Interviewer: A methionine with isoleucines close by marks a short helix near the start of our target, a DUF3168 domain-containing protein from a Micromonosporaceae bacterium.

The target sequence is MARATIIERMISKGQLVPYLFAQDAVADAQTAVAMNIMETTATTSTLPVTEYVIPWDFEVVGISIVSSEARTAGTLTVDATIDGTVTGLQAILDATNTIRDTGIQVRGSDVALAGARIGVKLTTASWTPVTGDIAVVVYAIVSLENI

The starting 76-residue minibinder is SKDDEELVRTLMQAVQDPKYVPEAIRMLKENLARAEMPAAIRLTTLMIEYLKNGEYGKAGPIVEMVRNYLYYFELQ

Co-folded model of the target and the binder:
């Protein structure tokens, strides 16, 4: 079977790039709410920007979350998205992971072509406290195949 | 793969000892014939030209990048 040459595989390894999302004072009862990339206040922007448009082919491979305050009840789930569709790559704050969590995706699962968008959707269920701020990072490998 | 390991070994020899240059070029041309990615075609062609012209100071860093990729990301 023909396999890509080693130099092709080396070039396609790509570059790891972090994409940042945030929300201040995370409210309960959010259902798959798109997280902002530039403004952290969940409820004040009339035209929020919630996705990074990626100019090269890419693969979403990792996600992390950290909170300023430990969970006291409920769950807070963040899902990485491509073009608004959840990828299954997620991090969850719960009784075990009260302040921080990470997730890693199987390589090849979440590949997208240049021009696709990376986002995060946030879900809170019976979540407390509602005073904490969160930061979420989605990690993608960005391919520079055509240079 | 064993073919990739042999290629890397031969490239490393060629940048140290010109007698290995003809074999290194033959192997690079075999790779070039299968390559489809434009960036890889250009880089492989450049390696061939550096070795042909005895420009080991320019070929060496490229060979090292390929070696590091194979040994540290694929073979471990």
């Amino acid at each position: 079977m023909a396999r890509a040459t080693i130099i092709e595989r080396m070039i396609s390894k790509g570059q790891l790039v972090p994409y940042l999302f945030a929300q201040d004072a995370v409210a309960d009862a959010q259902t798959a709410v798109a997280m902002n990339i530039m403004e952290t206040t969940a409820t004040t922007s009339t035209l929020p920007v919630t996705e990074y448009v990626i100019p090269w082919d890419f693969e979403v491979v990792g996600i992390s979350i950290v909170s300023s305050e430990a969970r006291t009840a409920g769950t807070l789930t963040v899902d990485a998205t491509i073009d608004g569709t959840v990828t299954g790559l997620q991090a969850i704050l719960d009784a075990t992971n009260t302040i921080r969590d990470t997730g890693i995706q199987v390589r090849g699962s979440d590949v997208a072509l240049a021009g696709a968008r990376i986002g995060v959707k946030l879900t809170t269920a019976s979540w407390t406290p509602v005073t904490g701020d969160i930061a979420v990072v989605v990690y993608a490998i960005v391919s520079l195949e055509n240079i | 793969s064993k073919d990739d390991e042999e290629l890397v070994r031969t490239l490393m020899q060629a940048v140290q000892d010109p007698k290995y240059v003809p074999e290194a070029i033959r192997m690079l041309k075999e790779n070039l014939a299968r390559a489809e990615m434009p960036a890889a075609i250009r880089l492989t062609t450049l390696m061939i030209e550096y070795l042909k012209n005895g420009e080991y100071g320019k070929a060496g860093p490229i060979v090292e990048m390929v070696r590091n990729y194979l040994y540290y990301f694929e073979l471990q």

Designer: That is target Met10, met by the binder's fourth helix, while the third helix covers target Ile7 and Ile11. Every structure and outcome here is computed, and no binding has been measured. Each variant is compared with the incumbent, the best binder so far.

Interviewer: How do alanine 40 to leucine, leucine 70 to methionine and phenylalanine 73 to isoleucine affect the binder's recognition of the target?

Designer: Predicted recognition suffers, and no reliable complex emerges. Binder Ala40 lies against target Ile7 and Glu8, where leucine may not fit, though the other replacements also alter contacts, with target Ile6 and Lys13.

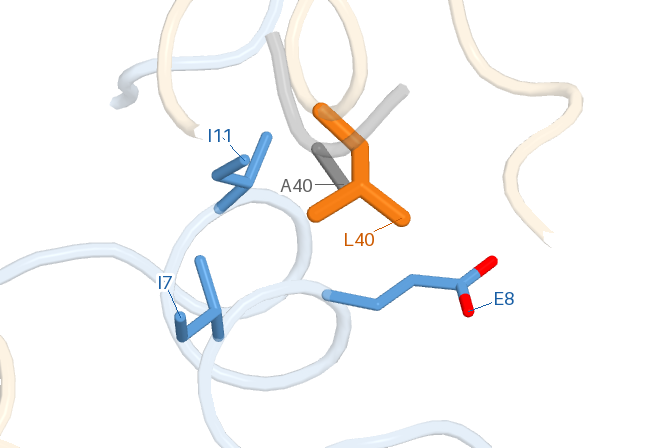
Alanine 40 to leucine beside target Ile7, Glu8 and Ile11, with old side chains gray, new ones orange and target residues blue. Here and below, any dashes link polar atoms that lie close in one sampled model; a bond that most other predictions lack is treated as absent in the text.

Interviewer: Predict the consequence of aspartate 4 to tyrosine, proline 38 to glutamine and methionine 65 to glutamine.

Designer: Probably much weaker engagement, with no dependable pose. Binder Asp4 forms a salt bridge with target Arg9, and binder Met65 rests on target Met10. Losing the charge or the nonpolar partner could each matter.

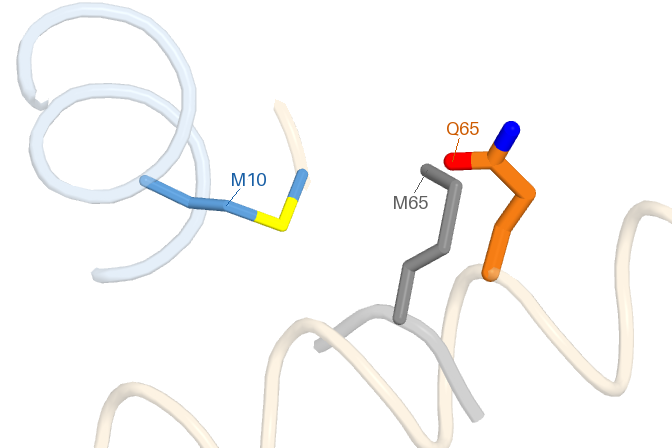
Methionine 65 to glutamine near target Met10.

Interviewer: Is the variant with asparagine 31 to glutamine, leucine 43 to phenylalanine and tyrosine 72 to lysine a stronger binder?

Designer: Yes, it is predicted to be, and becomes the incumbent. Binder Leu43 reaches only target Ile7, whereas phenylalanine adds Met10, Ile11, Arg107, Gly108 and Val111, apparently filling a space between helix and loop. Binder Lys72 gains a salt bridge to target Glu145, and Gln31 keeps the contact with target Thr5. The credit cannot be divided.

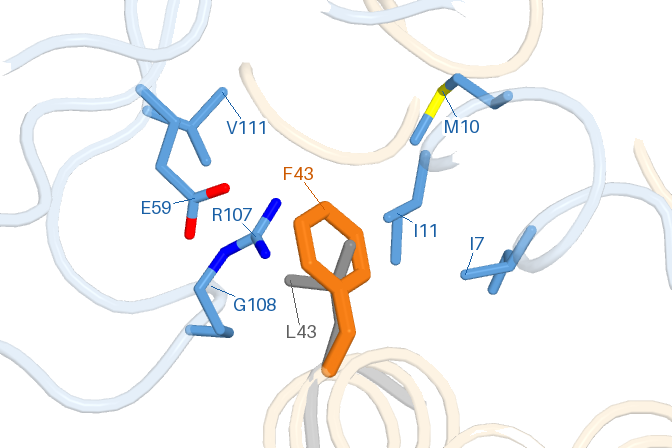
Leucine 43 to phenylalanine among target Ile7, Met10, Ile11 and Val111.

Interviewer: Characterise the effect of phenylalanine 73 to tyrosine.

Designer: Neutral: modelled binding is about the same, so the incumbent stays. The ring loses target Leu144 but keeps Lys13 and Glu145, and its hydroxyl gains no hydrogen bond.

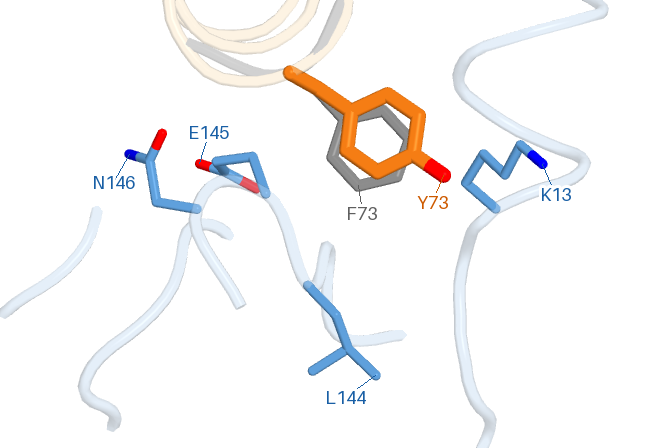
Phenylalanine 73 to tyrosine beside target Lys13 and Glu145.

Interviewer: Should methionine 37 to leucine, leucine 46 to methionine and glutamate 74 to glutamine go into affinity maturation?

Designer: No; they are predicted to undermine binding. Binder positions 37 and 46 keep their contacts, but neutral Gln74 gives up salt bridges to target Arg3 and Arg9, the likeliest cost.

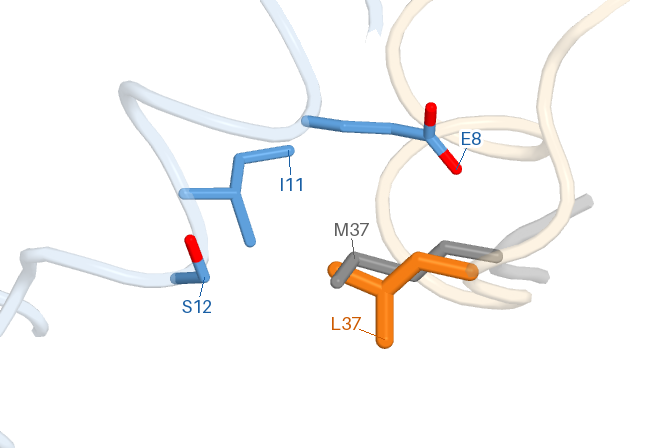
Methionine 37 to leucine near target Glu8 and Ile11.

Interviewer: Help me understand alanine 39 to valine, arginine 42 to phenylalanine and phenylalanine 43 to proline.

Designer: Predicted recognition suffers badly, leaving the placement uncertain. All three sit near target Arg107 in the incumbent. I suspect proline most, since it removes the widely connected ring and can disrupt the binder's third helix.

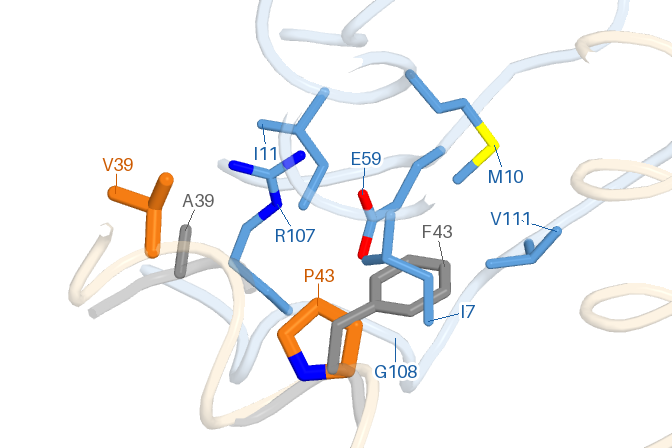
Phenylalanine 43 to proline and alanine 39 to valine near target Ile7, Ile11 and Arg107.

Interviewer: What do you expect from leucine 46 to glutamine?

Designer: Probably stronger engagement, making this the incumbent. Glutamine keeps leucine's contact with target Gly108 and adds a hydrogen bond to Ser109. An amide seems well suited to this polar stretch of loop.

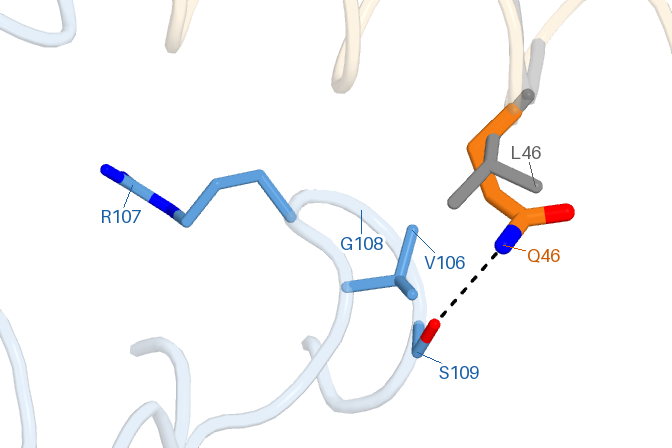
Leucine 46 to glutamine beside target Gly108 and Ser109.

Interviewer: Do aspartate 4 to glutamine, asparagine 68 to tyrosine and glutamate 74 to tyrosine make a stronger binder?

Designer: No, a far weaker one in the prediction, without a trustworthy pose. Both acids facing target Arg9 disappear, along with the binder amide that hydrogen-bonds to target Asp57. Lost charge pairing is a plausible cause.

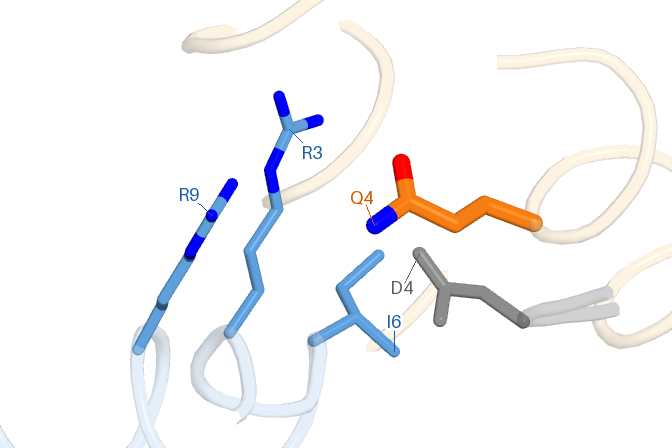
Aspartate 4 to glutamine near target Arg3, Ile6 and Arg9.

Interviewer: How would you characterise alanine 35 to serine?

Designer: Neutral: computed binding is essentially unaltered. This binder loop position goes from grazing target Thr5 and Glu8 to hydrogen-bonding with Glu8, perhaps merely replacing a bond to water. It is not kept.

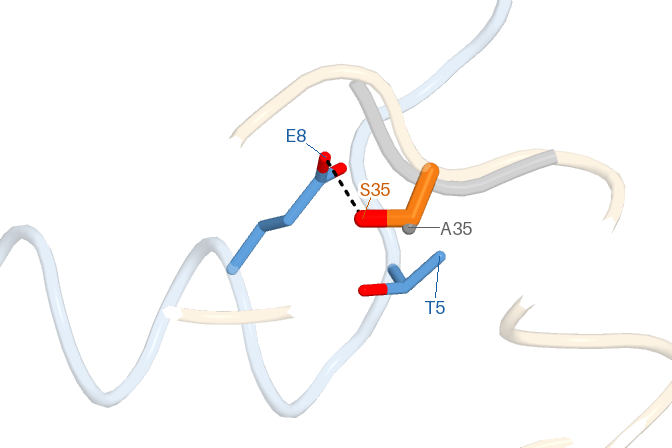
Alanine 35 to serine near target Thr5 and Glu8.

Interviewer: Should we take forward alanine 35 to glutamate, glutamate 64 to methionine and tyrosine 69 to phenylalanine?

Designer: They are optional, as predicted binding seems unaffected, and the incumbent stays. Binder Glu35 gains a hydrogen bond to target Thr5. Binder Met64 still meets target Leu113, and Phe69 keeps all of tyrosine's partners, suggesting the hydroxyl is dispensable.

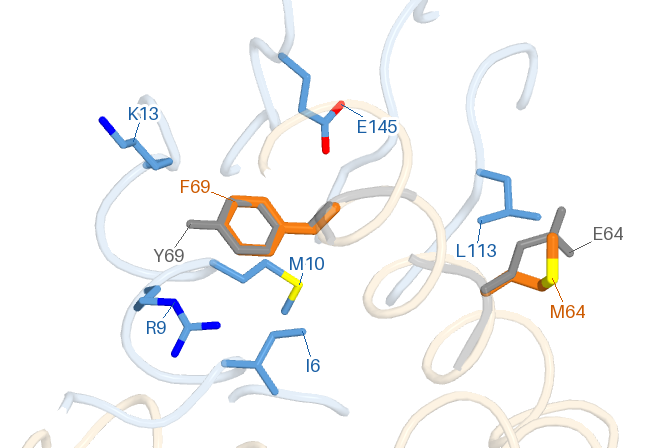
Tyrosine 69 to phenylalanine and glutamate 64 to methionine near target Met10, Lys13 and Leu113.

Interviewer: I wonder how glutamate 64 to leucine affects recognition.

Designer: It suffers in the model. Leucine still touches target Leu113, while binder Lys72 loses its packing against target Glu145. The previous variant loses that too, so the contacts don't explain the decline.

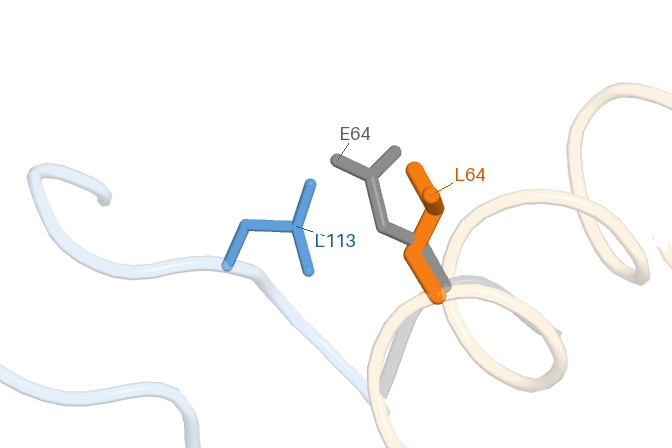
Glutamate 64 to leucine beside target Leu113.

Interviewer: Predict the result of glutamate 36 to methionine and alanine 40 to arginine.

Designer: Probably much weaker engagement, with no convincing complex. Binder Glu36 bonds to target Glu8 through its backbone, which methionine could also do. Crowding at binder position 40 seems likelier, and would fit the leucine variant too.

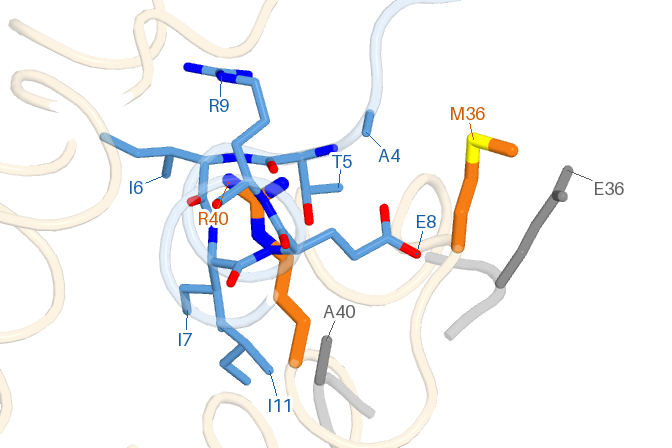
Alanine 40 to arginine and glutamate 36 to methionine near target Ile7 and Glu8.

Interviewer: Is binding stronger with glutamate 64 to valine, methionine 65 to valine and tyrosine 69 to lysine?

Designer: No, it is predicted to be far weaker, and the pose is unreliable. Valine lacks the reach of binder Met65, which spans target Met10, Asp57, Phe58 and Val111. Binder Lys69 would also bring positive charge near target Arg9 and Lys13.

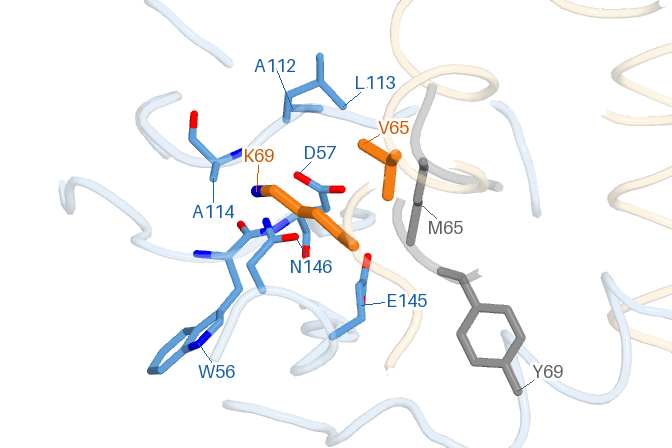
Tyrosine 69 to lysine and methionine 65 to valine, with target Asp57, Leu113 and Glu145.

Interviewer: Characterise alanine 33 to lysine.

Designer: Neutral, by prediction, and it is not kept. Neither side chain makes lasting contact with the target from this spot on the binder's second helix.

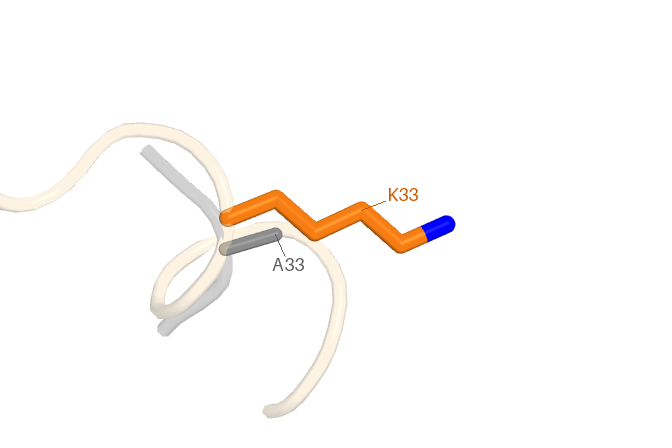
Alanine 33 to lysine, with no target residue close enough to draw.

Interviewer: Should proline 61 to isoleucine, valine 66 to isoleucine and phenylalanine 73 to tyrosine go into maturation?

Designer: Yes; they are predicted to boost binding, and give a new incumbent. Binder Pro61 only brushes target Val111 and Leu113, whereas isoleucine settles against both and Ala112. Binder Ile66 adds target Ile7 to Ile6 and Met10. Tyrosine alone is neutral, so fuller nonpolar packing by the isoleucines probably accounts for the gain.

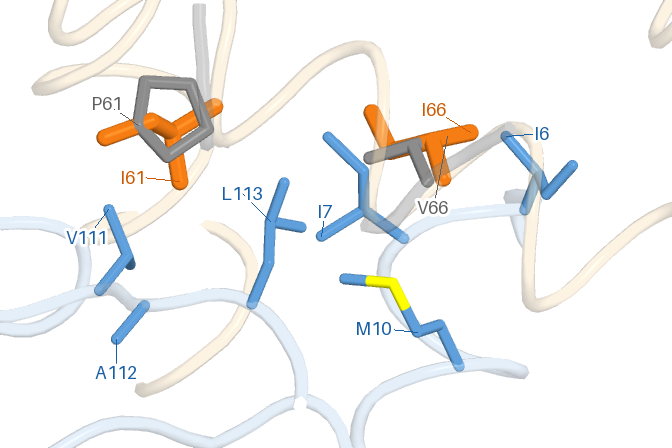
Valine 66 to isoleucine and proline 61 to isoleucine near target Ile7, Met10, Val111 and Leu113.

Interviewer: How does recognition respond to leucine 7 to tryptophan and alanine 35 to serine?

Designer: It looks essentially the same in the model. Binder Trp7 leans on target Ile6, which leucine hardly reaches, and Ser35 again bonds to target Glu8. Extra contacts need not help, and neither replacement is kept.

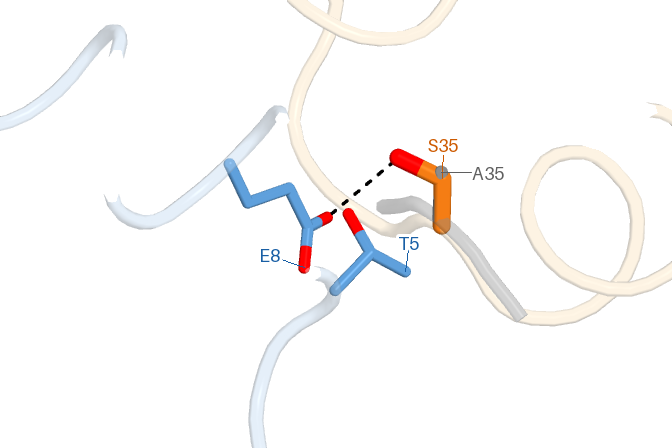
Alanine 35 to serine beside target Thr5 and Glu8.

Interviewer: What do you predict for phenylalanine 43 to lysine, glutamine 46 to isoleucine and isoleucine 62 to valine?

Designer: Probably much weaker engagement. Binder Lys43 finds a salt bridge to target Glu145 but retains only Ile7 of the ring's partners. Binder positions 46 and 62 lose the target loop containing Gly108 and Val111. One charge pair apparently cannot replace that packing.

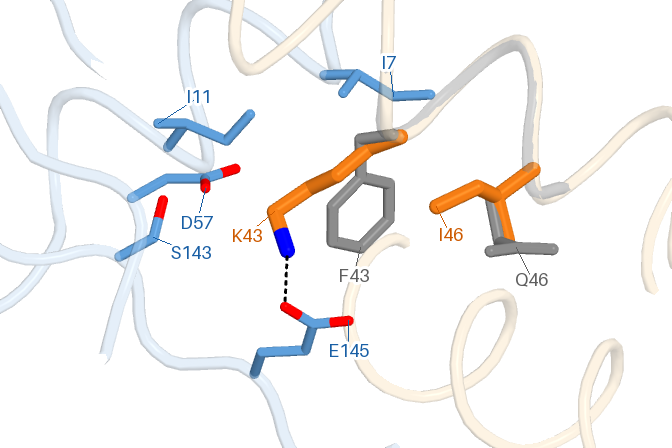
Phenylalanine 43 to lysine and glutamine 46 to isoleucine, with target Ile7, Ile11 and Glu145.

Interviewer: Do tyrosine 50 to histidine and tyrosine 69 to histidine give a stronger binder?

Designer: Yes, in the prediction, and this becomes the incumbent. Binder His50 preserves a hydrogen bond to the backbone of target Gly108. Binder His69 keeps target Arg9 and Met10 but releases Ile6 and Lys13, and Gln46 loses its bond to target Ser109. Small gains elsewhere don't clearly explain the improvement.

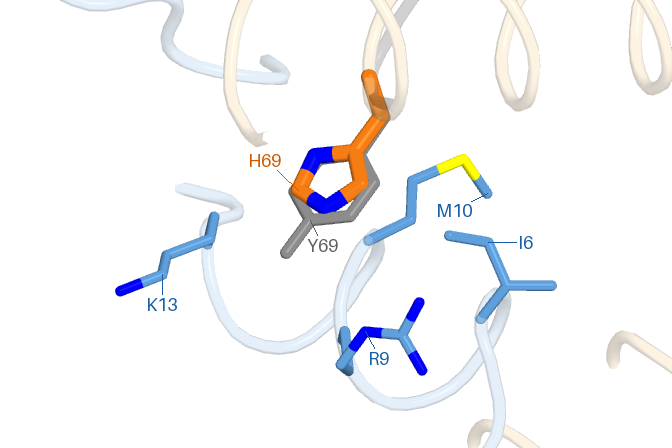
Tyrosine 69 to histidine near target Arg9 and Met10.

Interviewer: Characterise phenylalanine 43 to tyrosine, histidine 69 to asparagine and glutamine 76 to leucine.

Designer: Unfavourable: predicted binding suffers. Binder Tyr43 keeps the ring's contacts but may bury a hydroxyl at some cost. Binder Asn69 trades packing on target Arg9 for a hydrogen bond to Lys13, and position 76 has no steady contact either way. The cause remains uncertain.

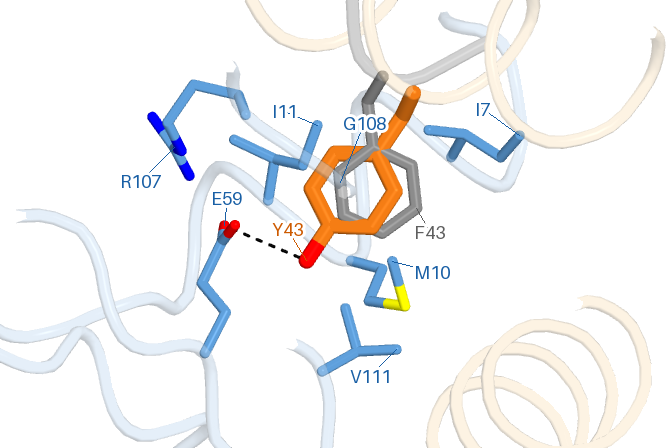
Phenylalanine 43 to tyrosine among target Ile7, Met10, Ile11 and Val111.

Interviewer: Which design is best overall?

Designer: The incumbent with both histidines, predicted to bind far better than the start, through a confidently modelled interface.

Its sequence is SKDDEELVRTLMQAVQDPKYVPEAIRMLKEQLARAEMPAAIRFTTQMIEHLKNGEYGKAGIIVEMIRNHLYKYELQ

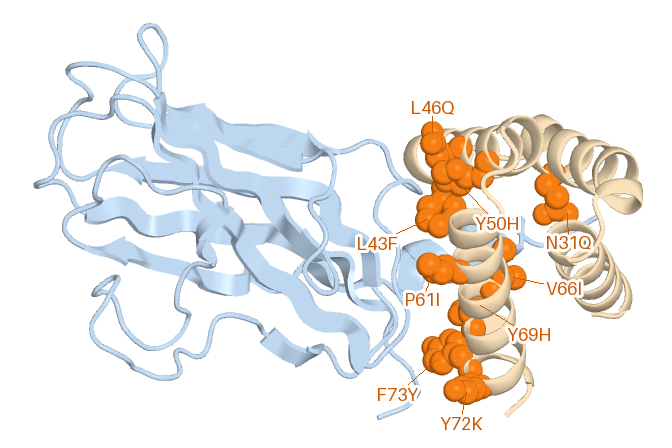
The final complex, with target pale blue, binder pale orange and side chains that differ from the start as orange spheres.

Interviewer: What does this target want from a binder?

Designer: The predictions favour nonpolar packing across its early helix and the neighbouring loop: binder Phe43 between target Ile7, Met10, Ile11 and Val111, Ile66 against the helix, and Ile61, Ile62 and Met65 against the loop, with a small alanine at 40.

Around that core, they favour binder Asp4 and Glu74 facing the target's Arg9 and Arg3, glutamine at 46 and histidine at 50 beside target Gly108, and histidine at 69 against target Arg9 and Met10.

Mostly on the evidence of combined replacements, they discourage bulk at binder position 40, proline or charge at 43, lysine at 69 and loss of those two acids. Leucine at 64 is disfavoured even alone.